Scientist: The target is thiamine diphosphokinase from Proteinivorax, possibly just one domain of it.

Target sequence: MIYLFLNGDVPAKSDYYKAQPHKVIAVDGGFNKIPKTLQADILIGDMDSVKKVPIVKTIKHPVEKNQSDLELALEYIFNNHSIKEKIVVFGLTGGRVDHQLFNLFVLREYAKKIDFICETEKEKILVTKGDSLIKNFKGKTFSIFPLEDYQKITIRGAKYPLKEKKINMGDSLTLSNVCIDEELFVYSKGVVAIIINK

Starting antibody Fv, with heavy (HC) and light (LC) chains each numbered sequentially: VH: EVQLQESGPGLVKPSETLSLTCTVSGDSISKHLLNWIRQPPGRALEWMGYIDTVGETSYSLSLRSRITISRDTSKNQYSLRLSSVTAADTAMYYCALESDDTNRIEYWGQGTTVTVSS VL: DIVLTQSPSSLSASVGDRVTITCRASESALKFGKNYLHWFQQKPGKAPKLLIYLASNLQSGVPSRFSGSGSGTDFTLTISSLQPEDFATYYCQQINPNSDTFGQGTKLEIK

Modelled complex:
């Protein structure tokens, strides 16, 4: 697993904090968000937001660059992750709204090829394309937020199932559904955020 | 040195549950994808499934309804349960450690034979 | 379902021969710039032994007479000069995001 810490709010407890990730990557102030049970392996970004010089590998970038620090972290992950390796993102939400929105759309571009698991205190967010099989959320509410136009969405195991339904960004049809089975199946033609309340 | 050893009953009756344990020494199982692979007599290797570094499982499509893989990190052990066995489940069973970087299987157990017979 | 087809299913050869074994995947093994295909040797009564990983990388401790090549769906294992200890069954393995698949095997016998 690769853990990516952004500068938003991180959950106080997570089963992922008990695991042994292959890499822990911090972006900017995300370095200050890492729980005591983990240590950063890589820091990407501006050292001004870090209160102490880290003893870990630091990737500093020129002042003027064409990519954000998050984009550089995702390029590193894309070139260095293994085919079965899960990418877990912390601190996506709960910070500045402009950063949250920008980060979500940056994740969308890479989610055309790599799935992301975003952990918050109250939600599990999958930024993904294609087939998703989700377990252990029976009775929980969820929404599918299209991140591309011209979607085709199939949902099985939910209160409001869909079969090959055409959906665009801004459509509310996939808002506030409920898992009724032990397994929730979602297919999407393009990238979606599947947001599951814990 | 990393070593794996399969253990469990060598004979299981039809319709019952096959249960095996893999004991690992020389490295932590929490760093690896933990595989079960079987080989029927005179036949090819068959991947059965794994449990990953976060405890999530993936199973072969043909076995998905009957298989459970679990781990106990405190004992450095992981296990296989295969329900409703038939004679077709007679095989050599291997545990194997898959790396989480190149996804190669460098370390294998010696194997244990399980025969399904009345 | 992903299927790996090895050719030939069995092969007879003499010590010193050059041997090639092929593996064809029903779906591409090229993911994220890497070919997720491995080769194993198995002798009777023994666990498989890794020879080649990611299509072309020689595993530590494996003799240099073994080599792997190919990309995408077509892969080859080559033994440049066959030795007596090389008579075994050879398997290719494809790694996928949520599964693994083995080929049916190629049995290499003394001619």
């Amino acid at each position: 697993m690769i853990y990516l810490f952004l500068n938003g709010d991180v959950p106080a407890k997570s089963d992922y904090y008990k695991a042994q990730p292959h890499k822990v990557i911090a972006v900017d102030g995300g370095f200050n968000k890492i729980p005591k049970t983990l240590q950063a392996d890589i820091l990407i970004g501006d050292m001004d937001s870090v209160k102490k010089v880290p003893i870990v590998k630091t990737i500093k970038h020129p002042v003027e660059k064409n990519q954000s620090d998050l984009e550089l972290a995702l390029e590193y992950i894309f070139n260095n992750h293994s085919i079965k390796e899960k990418i877990v993102v912390f601190g996506l939400t709960g910070g500045r709204v402009d950063h949250q929105l920008f980060n979500l759309f940056v994740l969308r571009e890479y989610a055309k090829k790599i799935d992301f698991i975003c952990e918050t205190e109250k939600e599990k967010i999958l930024v993904t394309k294609g087939d998703s099989l989700i377990k252990n959320f029976k009775g929980k509410t969820f929404s599918i937020f299209p991140l591309e136009d011209y979607q085709k969405i199939t949902i099985r195991g939910a209160k409001y199932p869909l079969k090959e339904k055409k959906i665009n960004m801004g459509d509310s049809l996939t808002l506030s559904n409920v898992c009724i089975d032990e397994e929730l199946f979602v297919y999407s033609k393009g990238v979606v955020a599947i947001i599951i309340n814990k | 040195e990393v070593q794996l050893q399969e253990s469990g009953p060598g004979l299981v009756k039809p319709s019952e549950t096959l249960s095996l344990t893999c004991t690992v020494s020389g490295d932590s199982i929490s760093k690896h994808l933990l595989n079960w692979i079987r080989q029927p007599p005179g036949r090819a290797l068959e991947w059965m499934g794994y449990i990953d570094t976060v405890g999530e499982t993936s199973y072969s499509l043909s076995l998905r309804s009957r298989i459970t893989i679990s781990r106990d990190t405190s004992k450095n052990q992981y296990s296989l349960r295969l329900s409703s066995v038939t004679a077709a489940d007679t095989a050599m069973y291997y545990c194997a450690l898959e790396s989480d970087d190149t996804n190669r299987i460098e370390y294998w157990g010696q194997g244990t034979t399980v025969t399904v017979s009345s | 379902d992903i299927v790996l087809t090895q050719s030939p299913s069995s092969l007879s050869a003499s010590v010193g021969d050059r041997v090639t074994i092929t593996c064809r995947a029903s779906e591409s093994a090229l993911k994220f710039g890497k070919n997720y295909l491995h080769w194993f040797q198995q002798k009777p009564g023994k666990a498989p032994k890794l020879l080649i990983y990611l299509a072309s990388n020689l595993q530590s401790g494996v003799p240099s007479r073994f080599s792997g090549s190919g990309s995408g769906t077509d892969f080859t294992l080559t033994i440049s000069s066959l030795q007596p200890e090389d008579f075994a069954t050879y398997y290719c393995q494809q790694i996928n995001p949520n599964s693994d698949t083995f080929g049916q095997g190629t049995k290499l016998e003394i001619k």

Colleague: All structures and binding effects here are computed, not measured.

Scientist: Does binding rise after LC P97I?

Colleague: No, it is predicted to stay flat. In CDR-L3, LC Pro97 rests against target Ile83, whereas isoleucine meets target Lys113 and Ile114. Hydrogen bonds nearby are both gained and lost, suggesting an even trade. The starting design remains the running best.

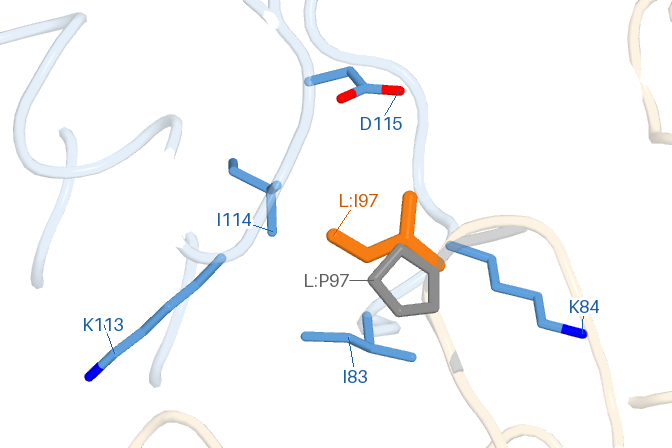
LC P97I near target Ile83, Lys113 and Ile114, with the old side chain overlaid in gray, the new one orange and target residues blue. In every panel, a dashed line is a polar contact in that particular model; only those that persist from model to model count as bonds in the text.

Scientist: What is the expected effect of HC N103D?

Colleague: Essentially none, so it is not kept. This CDR-H3 residue still hydrogen-bonds to target Ser82, but exchanges packing on target Lys84 for contact with Ser82 and a bond to the Ile83 backbone. The pose moves and two other hydrogen bonds disappear, perhaps cancelling any gain.

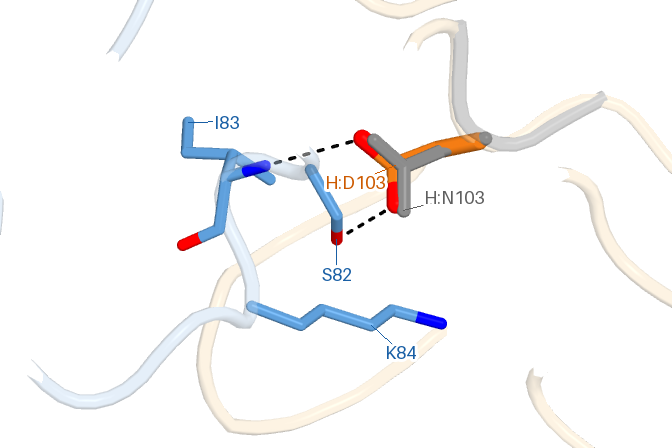
HC N103D beside target Ser82, Ile83 and Lys84, with the old binder overlaid on the new pose.

Scientist: Do HC E56D and HC D100E make the antibody stick better?

Colleague: Yes, predicted binding improves, making this the running best. In CDR-H2, the shorter HC Asp56 keeps the salt bridge to target Lys86 but loses its packing there. In CDR-H3, HC Glu100 adds a hydrogen bond to the target's Met1 backbone and lies against target Glu85, despite their like charges. The extra reach may help, but neither substitution can take sole credit.

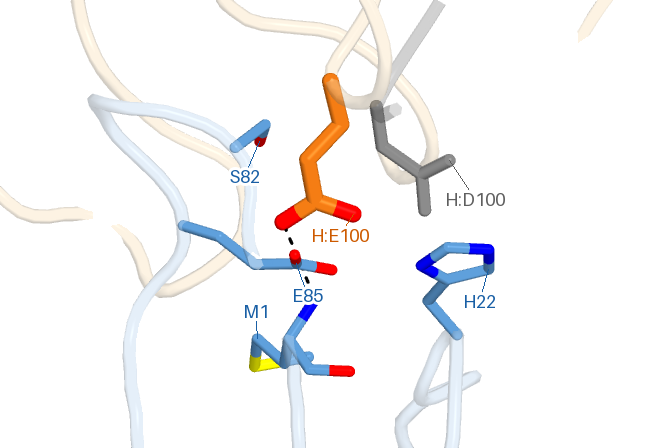
HC D100E among target Met1, His22, Ser82 and Glu85.

Scientist: Does binding rise with HC Y50R and HC V54E?

Colleague: No, predicted binding falls sharply, and no reliable pose emerges. In CDR-H2, HC Tyr50 normally packs against target Lys84, and HC Val54 against target Met1, Tyr16 and Lys86. Arginine might repel the lysine, and glutamate might suit that largely nonpolar patch poorly.

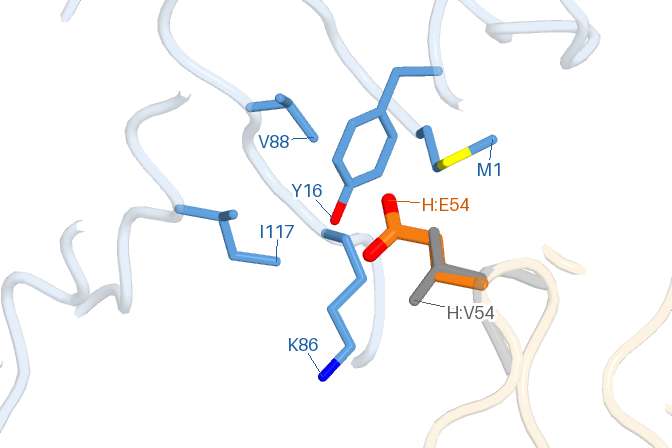
HC V54E placed on the earlier pose, near target Met1, Tyr16 and Lys86.

Scientist: What should we expect from HC T102N?

Colleague: It is expected to enhance binding and becomes the running best. The threonine in CDR-H3 has no stable contact, and asparagine only grazes target Ser82. However, HC Asp101 now meets target His22 and LC Phe32 meets target Lys113, so the benefit may be indirect.

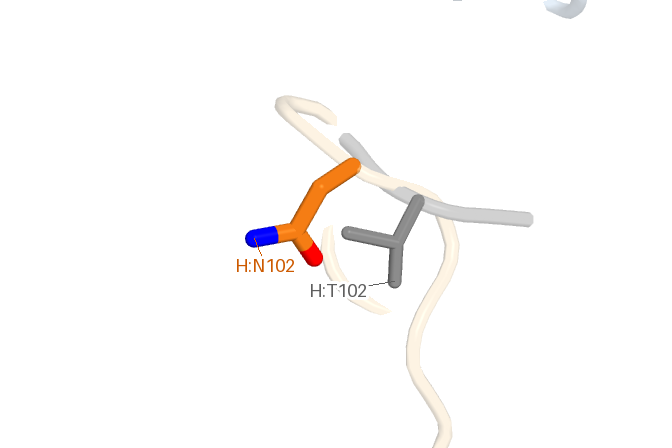
HC T102N, with no target residue close enough to be drawn.

Scientist: Does LC K31L give a tighter hold?

Colleague: No, modelled binding is worse. In CDR-L1, the lysine lies along target Ile83, while leucine turns to target Lys113. The antibody repositions, gaining some light-chain packing but losing heavy-chain contacts with target Tyr16 and Gln20, and the salt bridge from HC Asp52 to target Lys86. Those losses probably outweigh the gains.

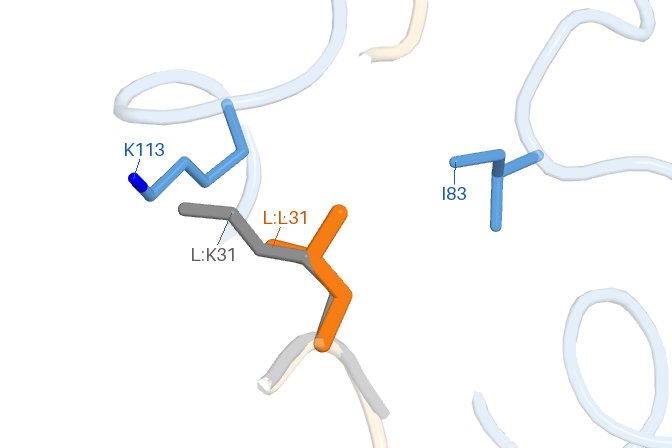
LC K31L with target Ile83 and Lys113, the old binder overlaid on the new pose.

Scientist: Does binding rise when HC L34G accompanies LC K31L?

Colleague: No, it is predicted to fall below the running best. HC position 34, in CDR-H1, makes no lasting contact as either residue. LC Leu31 again leaves target Ile83 for Lys113, and the pose moves away from target Tyr16 and Gln20. The glycine offers no evident rescue.

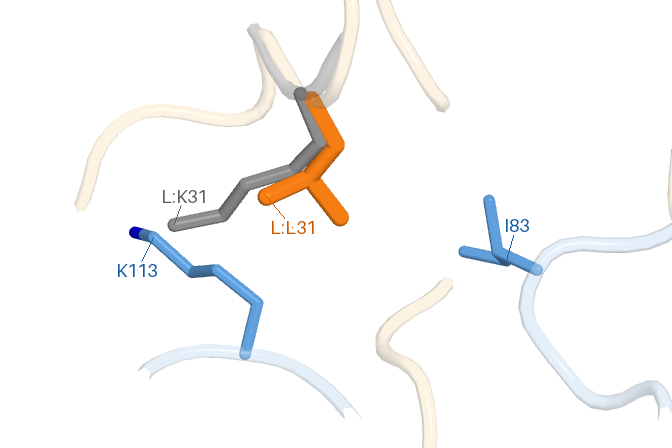
LC K31L in the double variant, near target Ile83 and Lys113, with the old binder overlaid.

Scientist: What is the expected effect of HC E100L with LC S99T?

Colleague: They are expected to diminish binding greatly. HC Leu100 keeps backbone bonding with target Ser82, but loses glutamate's bond to target Met1 and its packing on Glu85, and the pose changes. LC position 99, in CDR-L3, has no stable contact before or after. The lost polar anchor is the likelier cause, though it isn't isolated.

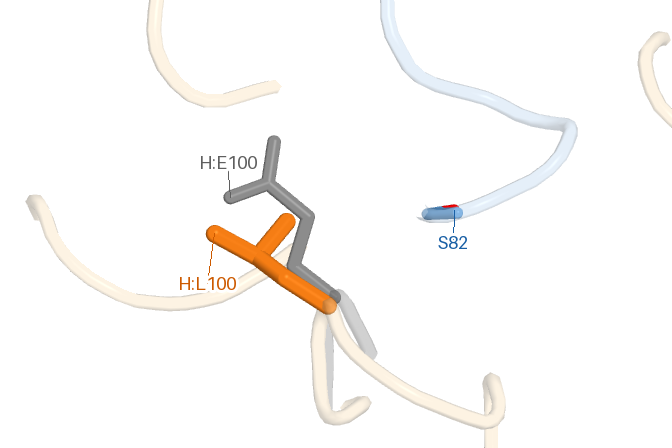
HC E100L beside target Ser82, with the old binder overlaid on the new pose.

Scientist: Do HC D101Y and LC D100P help it stick?

Colleague: No, they make predicted binding worse. HC Tyr101 keeps the contact with target His22 and adds a backbone hydrogen bond to target Ser82. But LC Asp100, in CDR-L3, forms a salt bridge with target Lys84, which proline hardly reaches. Losing that charge pair plausibly costs more than tyrosine adds.

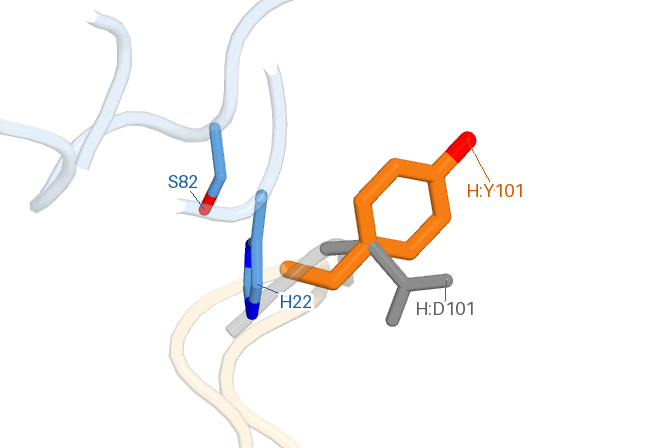
HC D101Y next to target His22 and Ser82.

Scientist: Does binding rise after HC V54I and LC S99T?

Colleague: Yes, it rises in the prediction, and both enter the running best. HC Ile54 stays against target Met1 and Tyr16 while letting go of Lys86, and HC Ser30 gains contact with target Gln20. The larger hydrophobic side chain may fill the patch better. LC Thr99 makes no lasting contact, though it could contribute indirectly.

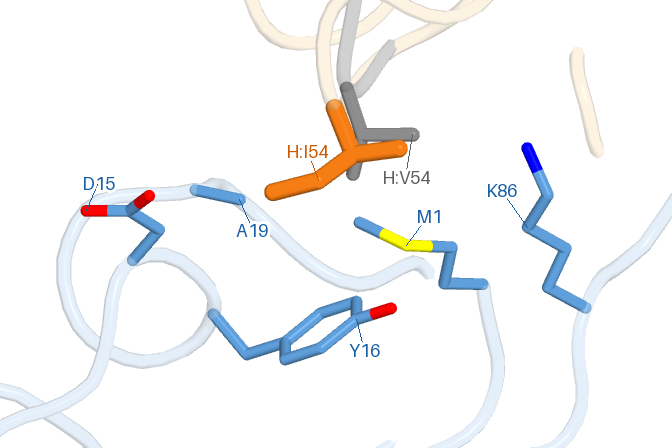
HC V54I near target Met1, Tyr16, Ala19 and Lys86.

Scientist: What should HC I54V with HC E100D do?

Colleague: They are expected to weaken binding a great deal. HC Val54 regains target Lys86, while HC Ser30 loses target Gln20. HC Asp100 retains glutamate's hydrogen bonds to target Met1 and Ser82. Both side chains are one carbon shorter, but the contacts don't explain so large a drop.

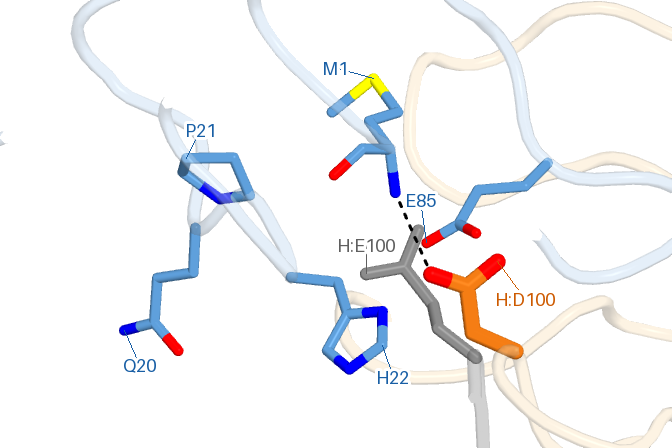
HC E100D near target Met1, His22 and Glu85.

Scientist: Do HC E100L and HC N102G improve the grip?

Colleague: No, predicted binding is much worse. Leucine packs against target His22, Ser82 and Glu85, but forms neither of glutamate's hydrogen bonds. Glycine gives up the faint touch on target Ser82 and may loosen CDR-H3. Packing on target Gln20 and between HC Asn103 and target Lys84 also goes. Removing the like-charge pairing with Glu85 apparently cannot compensate.

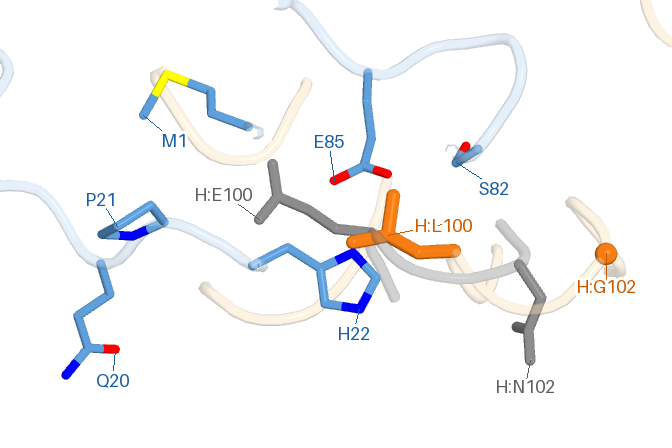
HC E100L and HC N102G near target Met1, His22, Ser82 and Glu85.

Scientist: Does binding rise after LC Y36E?

Colleague: No, computed binding falls steeply. LC Tyr36, in CDR-L1, both packs on target Ile83 and hydrogen-bonds to its backbone. Glutamate keeps only the packing, and the pose slips from target Tyr16 and Gln20. Tyrosine's ring and hydroxyl probably suit this spot better than a charge beside a hydrophobic residue.

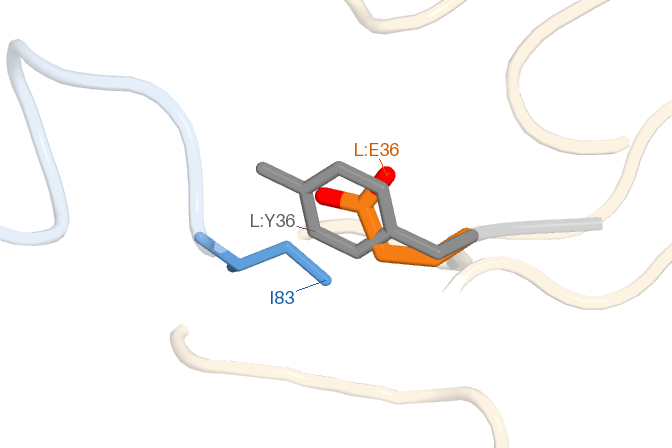
LC Y36E beside target Ile83, with the old binder overlaid on the new pose.

Scientist: What is the expected effect of HC I54V and HC D56Y?

Colleague: A large loss of predicted binding. Valine still meets target Met1 and Tyr16, but tyrosine replaces the salt bridge to target Lys86 with packing alone. That suggests the charge matters, although the valine may share the blame.

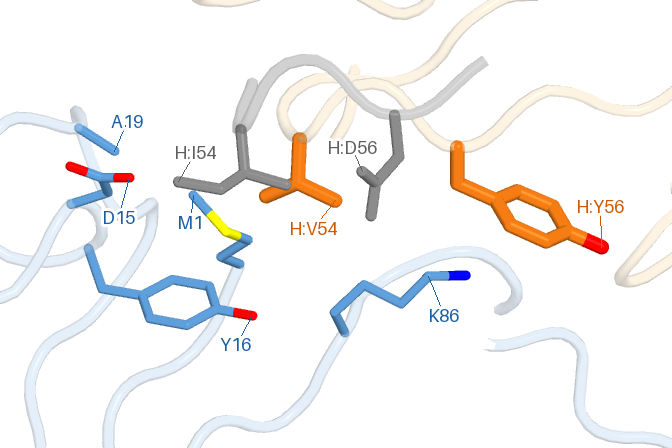
HC I54V and HC D56Y near target Met1, Tyr16 and Lys86.

Scientist: Does it stick better with LC Y36V and LC I95M?

Colleague: No, modelled binding is far worse, and the antibody cannot be placed with confidence. Valine lacks the hydroxyl that LC Tyr36 offers the target's Ile83 backbone. Methionine replaces LC Ile95, which supports target Lys84 from CDR-L3, with a more flexible chain. Either could unsettle the hold on this loop.

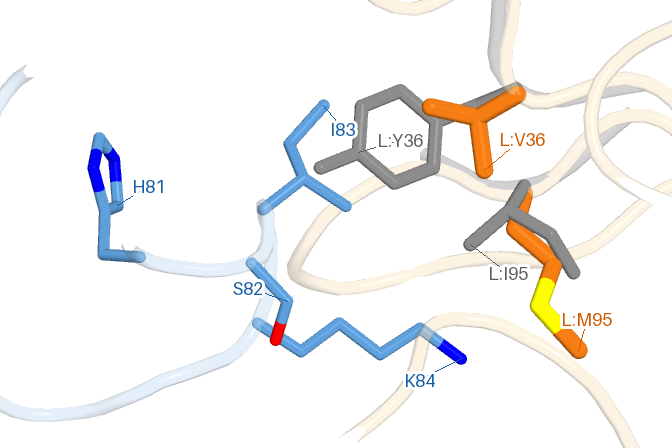
LC Y36V and LC I95M placed on the earlier pose, near target Ser82, Ile83 and Lys84.

Scientist: Does binding rise after HC I54V and HC D56E?

Colleague: No, it is predicted to fall. Glutamate preserves the salt bridge to target Lys86, and valine touches target Met1, Tyr16 and Lys86. HC Ser30 swaps packing on target Gln20 for a hydrogen bond. The drop is smaller than with HC Tyr56 on the same valine background, consistent with a preference for an acid there.

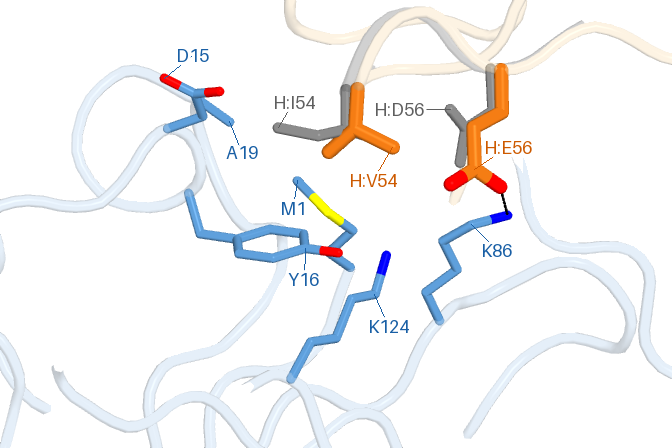
HC I54V and HC D56E near target Met1, Tyr16 and Lys86.

Scientist: Which design is best overall?

Colleague: The one carrying HC V54I, E56D, D100E and T102N with LC S99T. Its predicted binding is far better than the starting design's, with a confidently modelled interface.

Final sequence: VH: EVQLQESGPGLVKPSETLSLTCTVSGDSISKHLLNWIRQPPGRALEWMGYIDTIGDTSYSLSLRSRITISRDTSKNQYSLRLSSVTAADTAMYYCALESEDNNRIEYWGQGTTVTVSS VL: DIVLTQSPSSLSASVGDRVTITCRASESALKFGKNYLHWFQQKPGKAPKLLIYLASNLQSGVPSRFSGSGSGTDFTLTISSLQPEDFATYYCQQINPNTDTFGQGTKLEIK

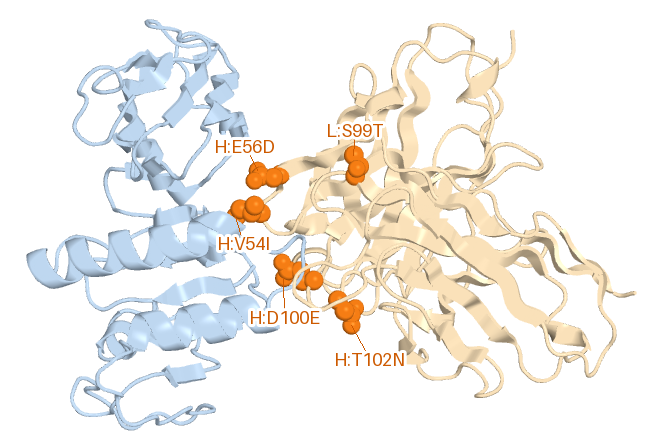
The whole final complex, with the target pale blue, the binder pale orange and side chains that differ from the start as orange spheres.

Scientist: What does this target want from a binder?

Colleague: The predictions favor a close hold on the target loop from Ser82 to Lys86. Its lysines want acids: HC Glu98 and LC Asp100 for Lys84, and HC Asp52 and Asp56 for Lys86. HC Leu33, HC Tyr50 and LC Ile95 add packing around Lys84, while LC Tyr36, Lys31 and Pro97 cradle target Ile83, the tyrosine also bonding to its backbone.

On either side, they favor hydrophobic contact, from HC Ile54 on target Met1 and Tyr16 and from LC Phe32 on target Phe78, His81, Lys113 and Ile114. In CDR-H3, they favor a long polar glutamate at HC 100 and asparagine at HC 102.

They argue against replacing LC Tyr36 or putting leucine at LC 31. On the less direct evidence of paired substitutions, also avoid removing the acids facing the lysines, introducing charges at HC 50 and 54, or putting leucine at HC 100.